# Nanobody side chains on a bacterial cytochrome c biogenesis protein

The surface covered by this binder is a mixed one: greasy and aromatic side chains lie beside exposed backbone, with charged residues around them. The target is a cytochrome c biogenesis protein from bacteria, and the binder is a nanobody, a single antibody domain that makes contact mainly through three loops, CDR1 to CDR3. Structures and outcomes alike were computed, not measured: each mutation was judged by how favorably a structure prediction model rated the resulting interface.

Target sequence: MDFKFFKVEIFIPEEYVERLRESLNNIGALTIGGNYDNCMAVSKVTGYWRPLKGANPFNGEEGKLSKAEECKVEFSCKNEILKEVVAVIKRVHPYEVPVINVVPNFIE

Starting nanobody: QVQLVESGGGLVQAGGSLTLSCVASGRITSNYAIGWFRQAPGKEREFVAAIQLSDGSTNYADSVKGRFTISRDDAKNTVYLQMNSLKPEETAVYYCAAWPVSPYGTMKERYIYWGQGTQVTVSS

Predicted complex (target, then binder):
Amino acid sequence: MDFKFFKVEIFIPEEYVERLRESLNNIGALTIGGNYDNCMAVSKVTGYWRPLKGANPFNGEEGKLSKAEECKVEFSCKNEILKEVVAVIKRVHPYEVPVINVVPNFIE
Amino acid sequence: QVQLVESGGGLVQAGGSLTLSCVASGRITSNYAIGWFRQAPGKEREFVAAIQLSDGSTNYADSVKGRFTISRDDAKNTVYLQMNSLKPEETAVYYCAAWPVSPYGTMKERYIYWGQGTQVTVSS
Repeated sequence: MDFKFFKVEIFIPEEYVERLRESLNNIGALTIGGNYDNCMAVSKVTGYWRPLKGANPFNGEEGKLSKAEECKVEFSCKNEILKEVVAVIKRVHPYEVPVINVVPNFIE
Repeated sequence: QVQLVESGGGLVQAGGSLTLSCVASGRITSNYAIGWFRQAPGKEREFVAAIQLSDGSTNYADSVKGRFTISRDDAKNTVYLQMNSLKPEETAVYYCAAWPVSPYGTMKERYIYWGQGTQVTVSS
């Protein structure tokens, strides 16, 4: 099944949301219907995790439940630009290996 | 736009104790950790300890567990590292650092806020 649109979901510290928005908009990734740009949704989330054996010590102590607040950023993009979108996110994101969820959409 | 200033370094005999302080200024939100790294001559910078601002949880490198304690005073925006039973191999420049914590990734080094460092020398 070939999909034309994808939902992109990123987790990012709040202070970097504006930089991400500008960078994505500059490549046309946040345009809906040709008449609106900068179209993305931002929500505040509480992330939960417990580091297991071998986890990076930057991310908390093994065996201890951790939680932190940051932002979830969501937008739709076309398949044609998806590769460039992922590349832009990786370049501007403050994390070394950011979580980027890409989910196909059934948009008519 | 975050500034970190360390103090409390100095010369101490092996087995001795020292307290490092890190005063943070600028915009630091509750999703940050503040912690300590150290760099001995000719070695790479290594993690020592961190405290998460959201819930006060702490993390320590295995080499310092049971001997070092990290704590904070929110009213003074200050994080402390109590170092007990110091060993000569712990001679290093100790750096305060601040970074956001997340299950979704680890910060690129250039986005971590760093202090200028404070020298700790542990004599035999």

Residues are numbered sequentially along each chain. On the target, Phe11, Val45, Trp49, Pro57, Phe58, Pro94, Tyr95 and Val99 supplied most of the nonpolar surface, while Glu15, Lys64, Glu69, Glu70, Lys90 and Arg91 supplied charge. The nanobody's long CDR3 covered much of this area, CDR1 sat near Glu15 and Glu69, and CDR2 lay along Pro57 to Lys67. Each variant below was compared with the working design, the best one up to that point.

## S30G/I112P

Ser30, in CDR1, made only slight contact with the target's Glu69. Ile112, near the end of CDR3, rested against the target's Phe58. The double variant ranked worse, so the starting sequence remained the working design. Neither new residue was placed confidently. Proline is smaller and more rigid than isoleucine, which may have cost the contact with Phe58, but the two mutations were not separated.

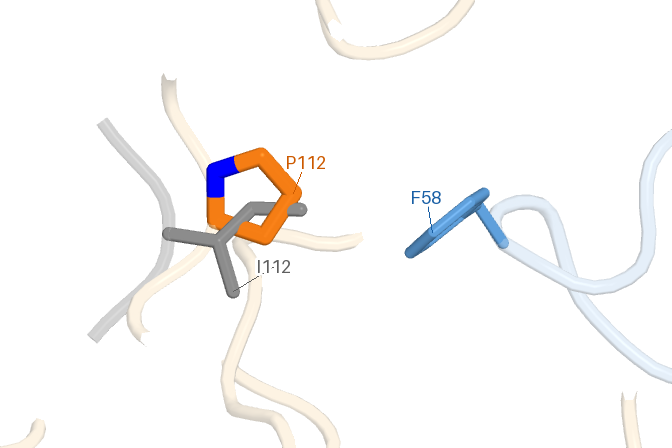
Close-up of I112P, with the old side chain in gray, the new one in orange and the target's Phe58 in blue. Only one of the repeated predictions is pictured each time, with dashes for its possible hydrogen bonds; the text counts only contacts that most of the models share.

## S54N/Y104W

Ser54, in CDR2, hydrogen-bonded to the backbone of the target's Lys67. Tyr104, in the middle of CDR3, packed on Phe11 and Val99 and paired backbone to backbone with Val99. Together the mutations were predicted to be beneficial, and both were carried forward. Asn54 kept the bond to Lys67. Trp104 still covered Phe11 and Val99 and reached Val45, Gly47 and Glu70 as well, although the backbone pairing was no longer seen. The larger aromatic surface is a likely reason for the gain, though S54N may have contributed.

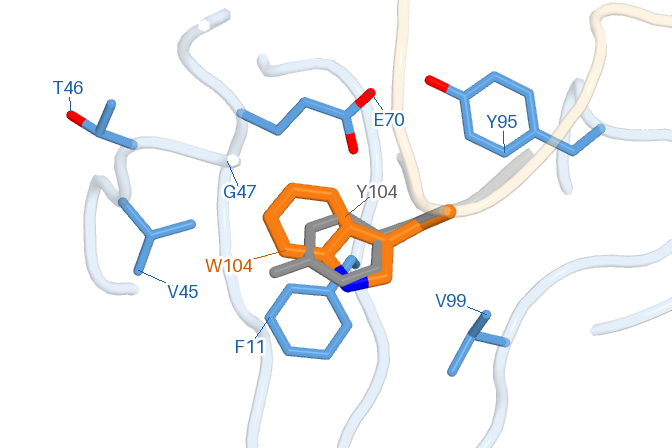
Close-up of Y104W among the target's Phe11, Val45, Gly47, Glu70 and Val99.

## W99G

Trp99, at the start of CDR3, packed on the target's Phe58 and hydrogen-bonded through its side chain to that residue's backbone. Replacing it with glycine ranked worse, and the working design stood. Gly99 hardly met Phe58. With no side chain, glycine could offer neither the aromatic surface nor the hydrogen bond, which probably explains the loss.

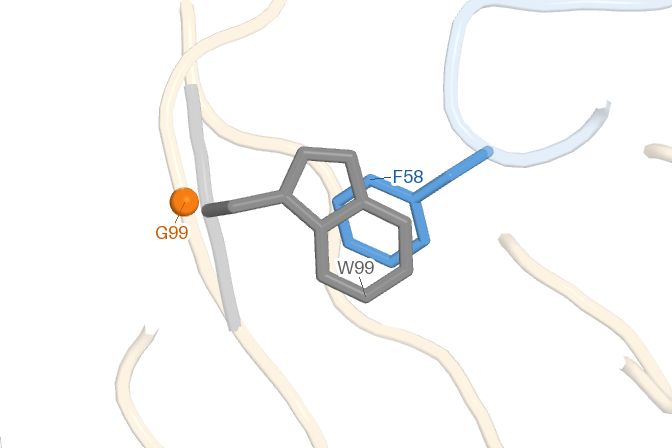
Close-up of W99G beside the target's Phe58.

## T58R

Thr58, in CDR2, lay at the margin of the interface, just grazing the target's Glu61. The mutation to arginine was predicted to be neutral and was not kept. Arg58 touched Glu61 as lightly as threonine had. Opposite charges could in principle attract here, but no salt bridge was modelled, consistent with the unchanged ranking.

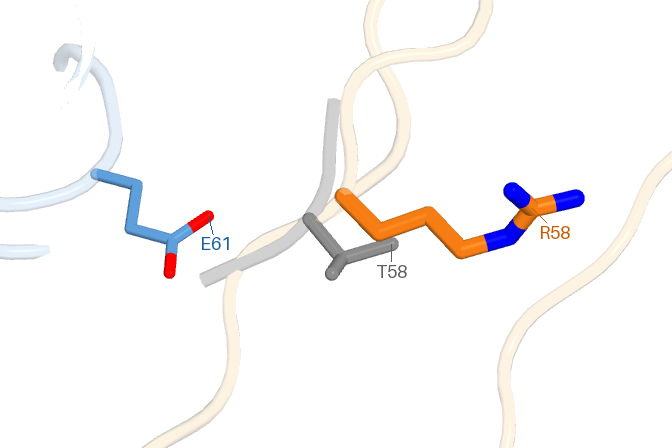
Close-up of T58R near the target's Glu61.

## D55E/W104F

Asp55, in CDR2, had no steady contact with the target. Trp104 covered Phe11, Val45, Gly47, Glu70 and Val99. This pair was predicted to be deleterious, and Asp55 and Trp104 were retained. Glu55 only brushed Lys67. Phe104 regained the backbone pairing with Val99 but packed on Phe11 and Val99 alone. The smaller ring's reduced coverage may account for the drop, with the caveat that D55E changed at the same time.

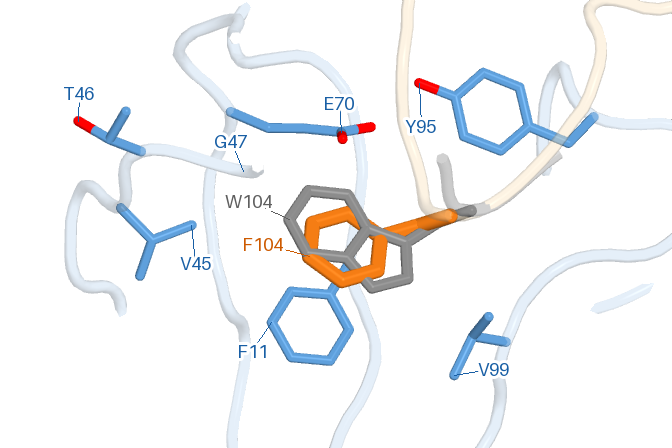
Close-up of W104F among the target's Phe11, Val45, Gly47, Glu70 and Val99.

## K108N

Lys108, in CDR3, was heavily engaged. Its side chain hydrogen-bonded to the backbones of Lys90, Arg91 and His93, its own backbone paired with that of Pro94, and it packed on Pro94, Tyr95 and Glu96. The asparagine variant ranked worse and was set aside. Asn108 kept the backbone pairing and the packing on Tyr95 and Glu96, but lost the side-chain hydrogen bonds and the packing on Pro94. Neighboring Met107 also lost its contact with Pro94. Asparagine is shorter and uncharged, so it probably could not replace lysine's reach.

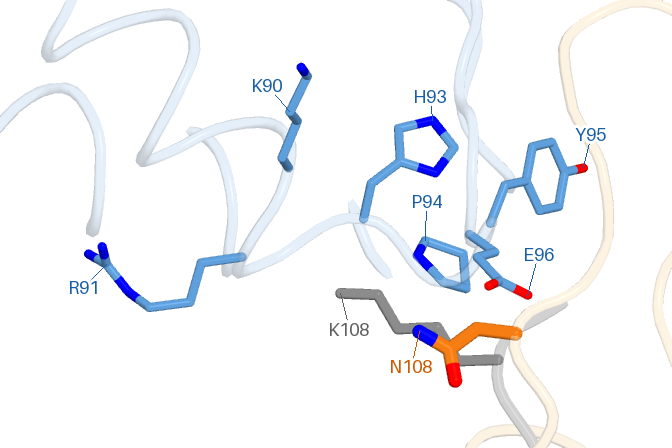
Close-up of K108N with the target's Lys90, Arg91, His93, Pro94, Tyr95 and Glu96.

## Y111I

Tyr111, late in CDR3, packed on the target's Tyr16 and Pro94 and hydrogen-bonded to Arg19. Changing it to isoleucine was predicted to be strongly deleterious, so tyrosine stayed. The model gave Ile111 no reliable placement. Isoleucine is nonpolar but has neither an aromatic ring nor a hydroxyl group, and the loss of both is a plausible cause.

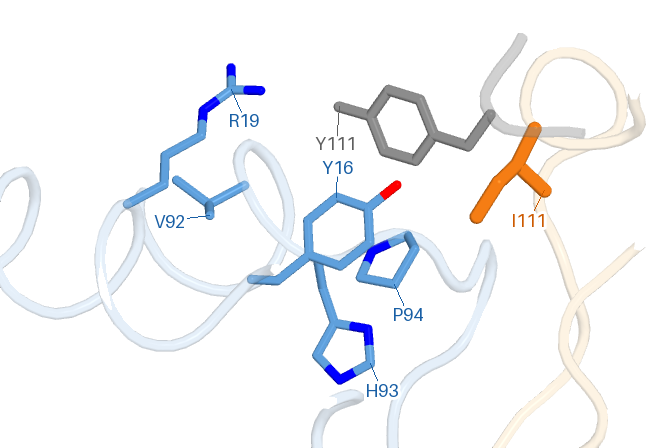
Close-up of Y111I with the target's Tyr16, Arg19 and Pro94.

## M107Q

Met107, in CDR3, packed on Pro94 and Tyr95 of the target. With glutamine in its place, the variant ranked far worse, and the working design did not change. Gln107 could not be positioned with confidence. The two side chains are similar in length, so the likely problem is polarity: an amide is poorly suited to a nonpolar contact.

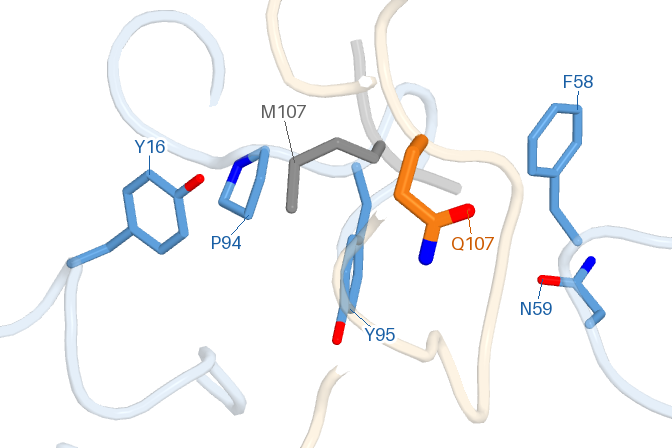
Close-up of M107Q with the target's Pro94 and Tyr95.

## P103F/M107R

Pro103, in CDR3, packed on the target's Gly47 and Trp49, while Met107 again covered Pro94 and Tyr95. The combination was predicted to be strongly deleterious and went no further. Neither Phe103 nor Arg107 had a dependable position. A charged arginine probably suits the greasy site at 107 badly, but the bulkier Phe103 may also have done harm, and this variant cannot divide the blame.

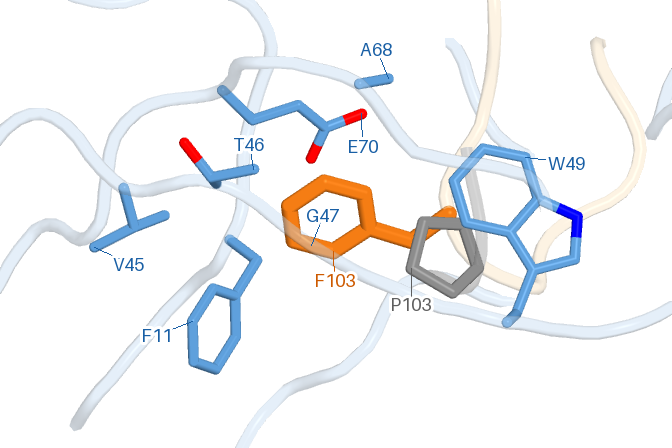
Close-up of P103F with the target's Gly47 and Trp49.

## Y32H/W99E

Tyr32, in CDR1, both packed on and hydrogen-bonded to the target's Glu15. Trp99 held Phe58 as before. The double variant ranked worse, leaving both aromatic residues in place. His32 kept the hydrogen bond but not the packing, and Glu99 scarcely met Phe58. Gln52 gained a hydrogen bond to the backbone of Phe58, while framework residues Phe37 and Phe47 lost their contacts with Phe58 and Pro57. A charged side chain in place of an aromatic one at Phe58 is the likelier fault, though Y32H was not tested alone.

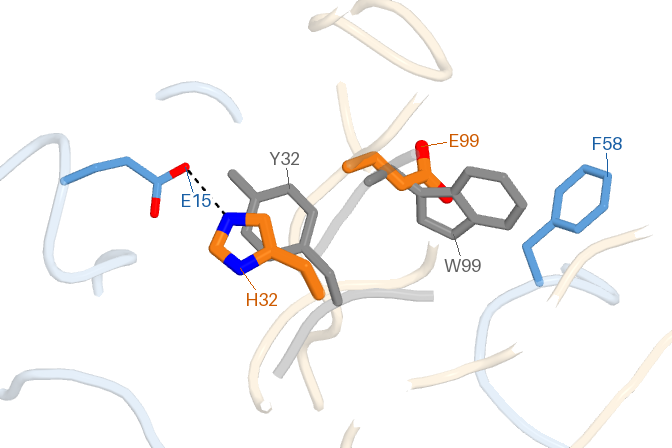
Close-up of Y32H and W99E with the target's Glu15 and Phe58.

## W99P

Here Trp99, with its packing and hydrogen bond at Phe58, was replaced by proline alone. The variant ranked far worse, and tryptophan was kept. Pro99 had no confident placement. Proline has a small, nonaromatic ring and no side-chain hydrogen-bonding group, so it probably could not do tryptophan's work.

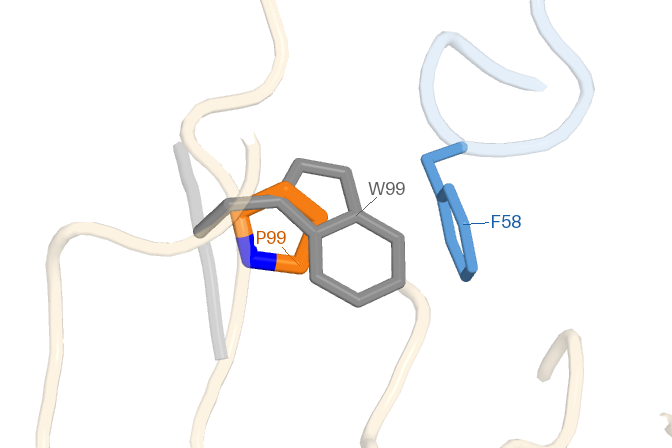
Close-up of W99P beside the target's Phe58.

## N59V

The binder's Asn59, in CDR2, hydrogen-bonded to the backbones of the target's Pro57 and Gly60 and packed on Glu61. Valine at this position was predicted to be neutral, and asparagine stayed in the working design. Val59 made no hydrogen bonds but packed on Pro57, Gly60 and Glu61. Nonpolar contact may have made up for the lost polar ones.

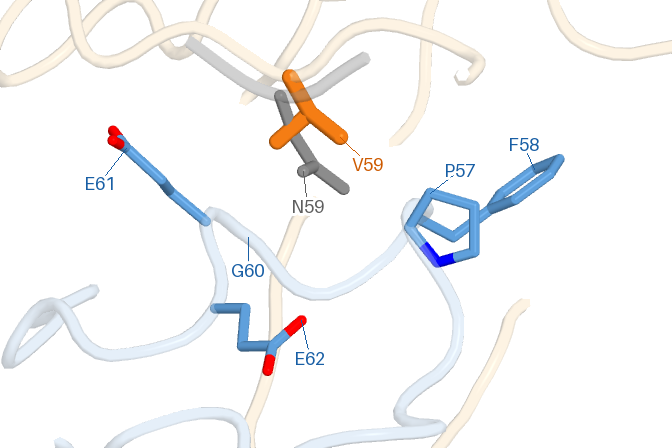
Close-up of N59V with the target's Pro57, Gly60 and Glu61.

## I112F

In the working design, Ile112 no longer had a steady contact with the target. Its mutation to phenylalanine was predicted to be beneficial and was carried forward. Phe112 had no steady target contact either, and Lys108 lost its hydrogen bonds to the backbones of Lys90 and Arg91. The contacts therefore do not explain the gain.

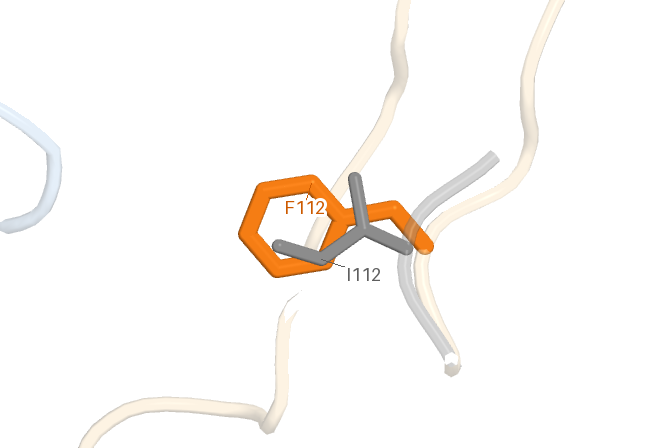
Close-up of I112F, where no target residue is close enough to be drawn.

## D55E/S102L

Asp55 lay close to the target's Lys64 without firm contact. Ser102, in CDR3, hydrogen-bonded through its side chain to Glu70 and Tyr95, bonded through its backbone to the target's Asn59, and packed on Tyr95. Together these mutations ranked far worse and were dropped. Glu55 formed a salt bridge with Lys64, yet Leu102 lost all of serine's hydrogen bonds, packing on Pro13 and Tyr95 instead. Contacts made by Asn31, Tyr32 and Asn54 were lost too. Putting a greasy side chain where a polar one had bonded is the probable cause, although the pair was not separated.

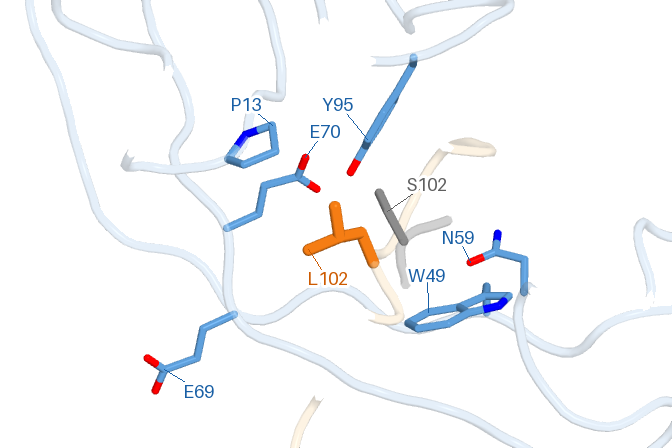
Close-up of S102L with the target's Pro13, Asn59, Glu70 and Tyr95.

## W99G, with Phe112 in place

The glycine mutation was repeated in the new working design, where Trp99 still packed on Phe58 and hydrogen-bonded to its backbone. It was predicted to be strongly deleterious, and Trp99 remained. This time Gly99 had no reliable placement at all. The missing aromatic side chain is again the simplest explanation.

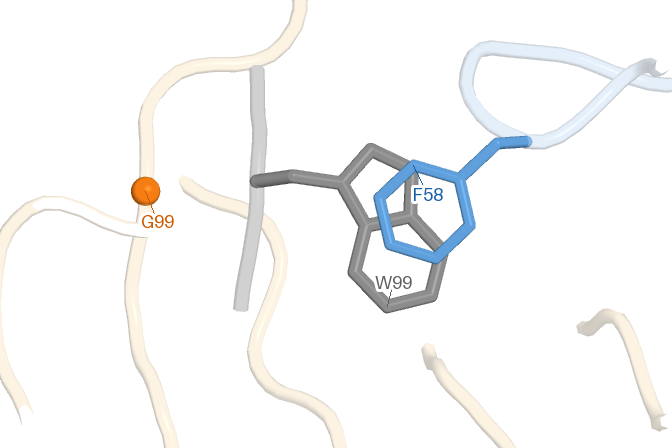
Close-up of W99G in the Phe112 background, beside the target's Phe58.

## Y32W/S57D

Tyr32 packed on and hydrogen-bonded to Glu15, and Ser57, in CDR2, hydrogen-bonded to Lys64. The double variant was predicted to be neutral, so neither mutation was adopted. Trp32 preserved both kinds of contact with Glu15. Asp57 packed on Lys64 and formed a salt bridge with it, while Tyr111 lost its packing on Tyr16. The added charge pairing may have been offset elsewhere.

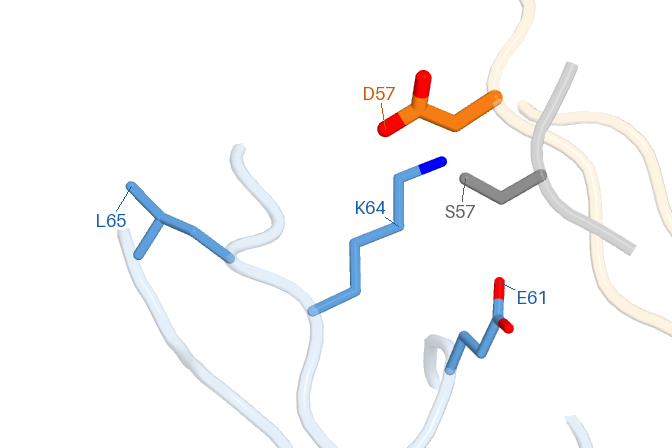
Close-up of S57D with the target's Glu61 and Lys64.

## N59S

The binder's Asn59 hydrogen-bonded to the backbones of Pro57 and Gly60. Serine in its place ranked better and entered the working design. Ser59 kept the bond to Pro57 but not the one to Gly60, and Tyr111 no longer packed on Tyr16. Since contacts were lost, not gained, they leave the improvement unexplained.

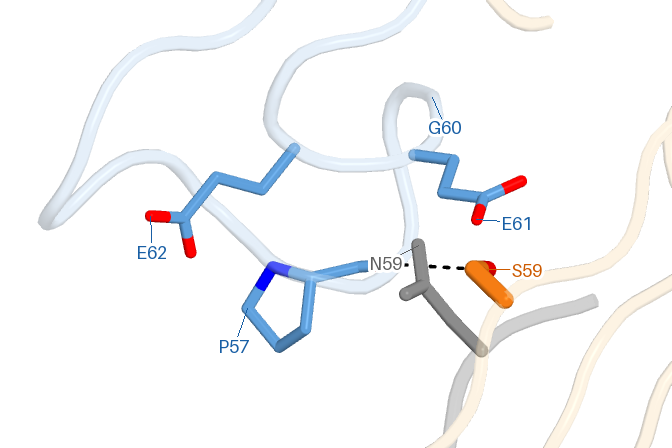
Close-up of N59S with the target's Pro57, Gly60 and Glu61.

## The final design

The best design overall carried S54N, N59S, Y104W and I112F. It ranked far better than the starting nanobody, with moderate confidence in its predicted interface.

Final nanobody: QVQLVESGGGLVQAGGSLTLSCVASGRITSNYAIGWFRQAPGKEREFVAAIQLNDGSTSYADSVKGRFTISRDDAKNTVYLQMNSLKPEETAVYYCAAWPVSPWGTMKERYFYWGQGTQVTVSS

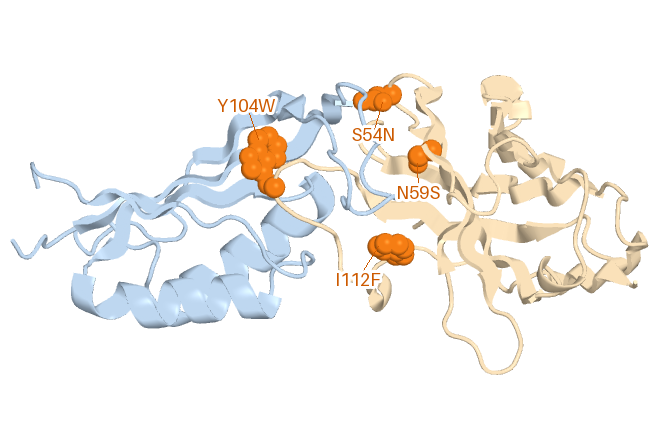
The whole final complex, with the target in pale blue, the binder in pale orange and the side chains that differ from the start as orange spheres.

## What this target wants from a binder

The predictions favor a CDR3 that carries most of the interface. Position 99 calls for tryptophan against Phe58: glycine and proline each failed alone, and glutamate fared badly alongside Y32H. Position 104 appears to want the broad tryptophan ring over Phe11, Val45 and Val99, although both tests there included a second mutation. Position 107 needs a nonpolar side chain such as methionine, position 108 a long, positively charged lysine, and position 111 tyrosine.

Serine at 102 looks worth keeping for its polar contacts, and proline at 103 is a cautious choice; neither was tested alone. Phenylalanine is favored at 112 and serine at 59, for reasons the contacts do not show. CDR2 position 58 tolerated change, and position 32 accepted tryptophan in a neutral pair. What the predictions advise against is trimming or charging the aromatic contact at Phe58, placing polar groups on Pro94 and Tyr95 at position 107, and counting on a new salt bridge at the edge to make up for losses in CDR3.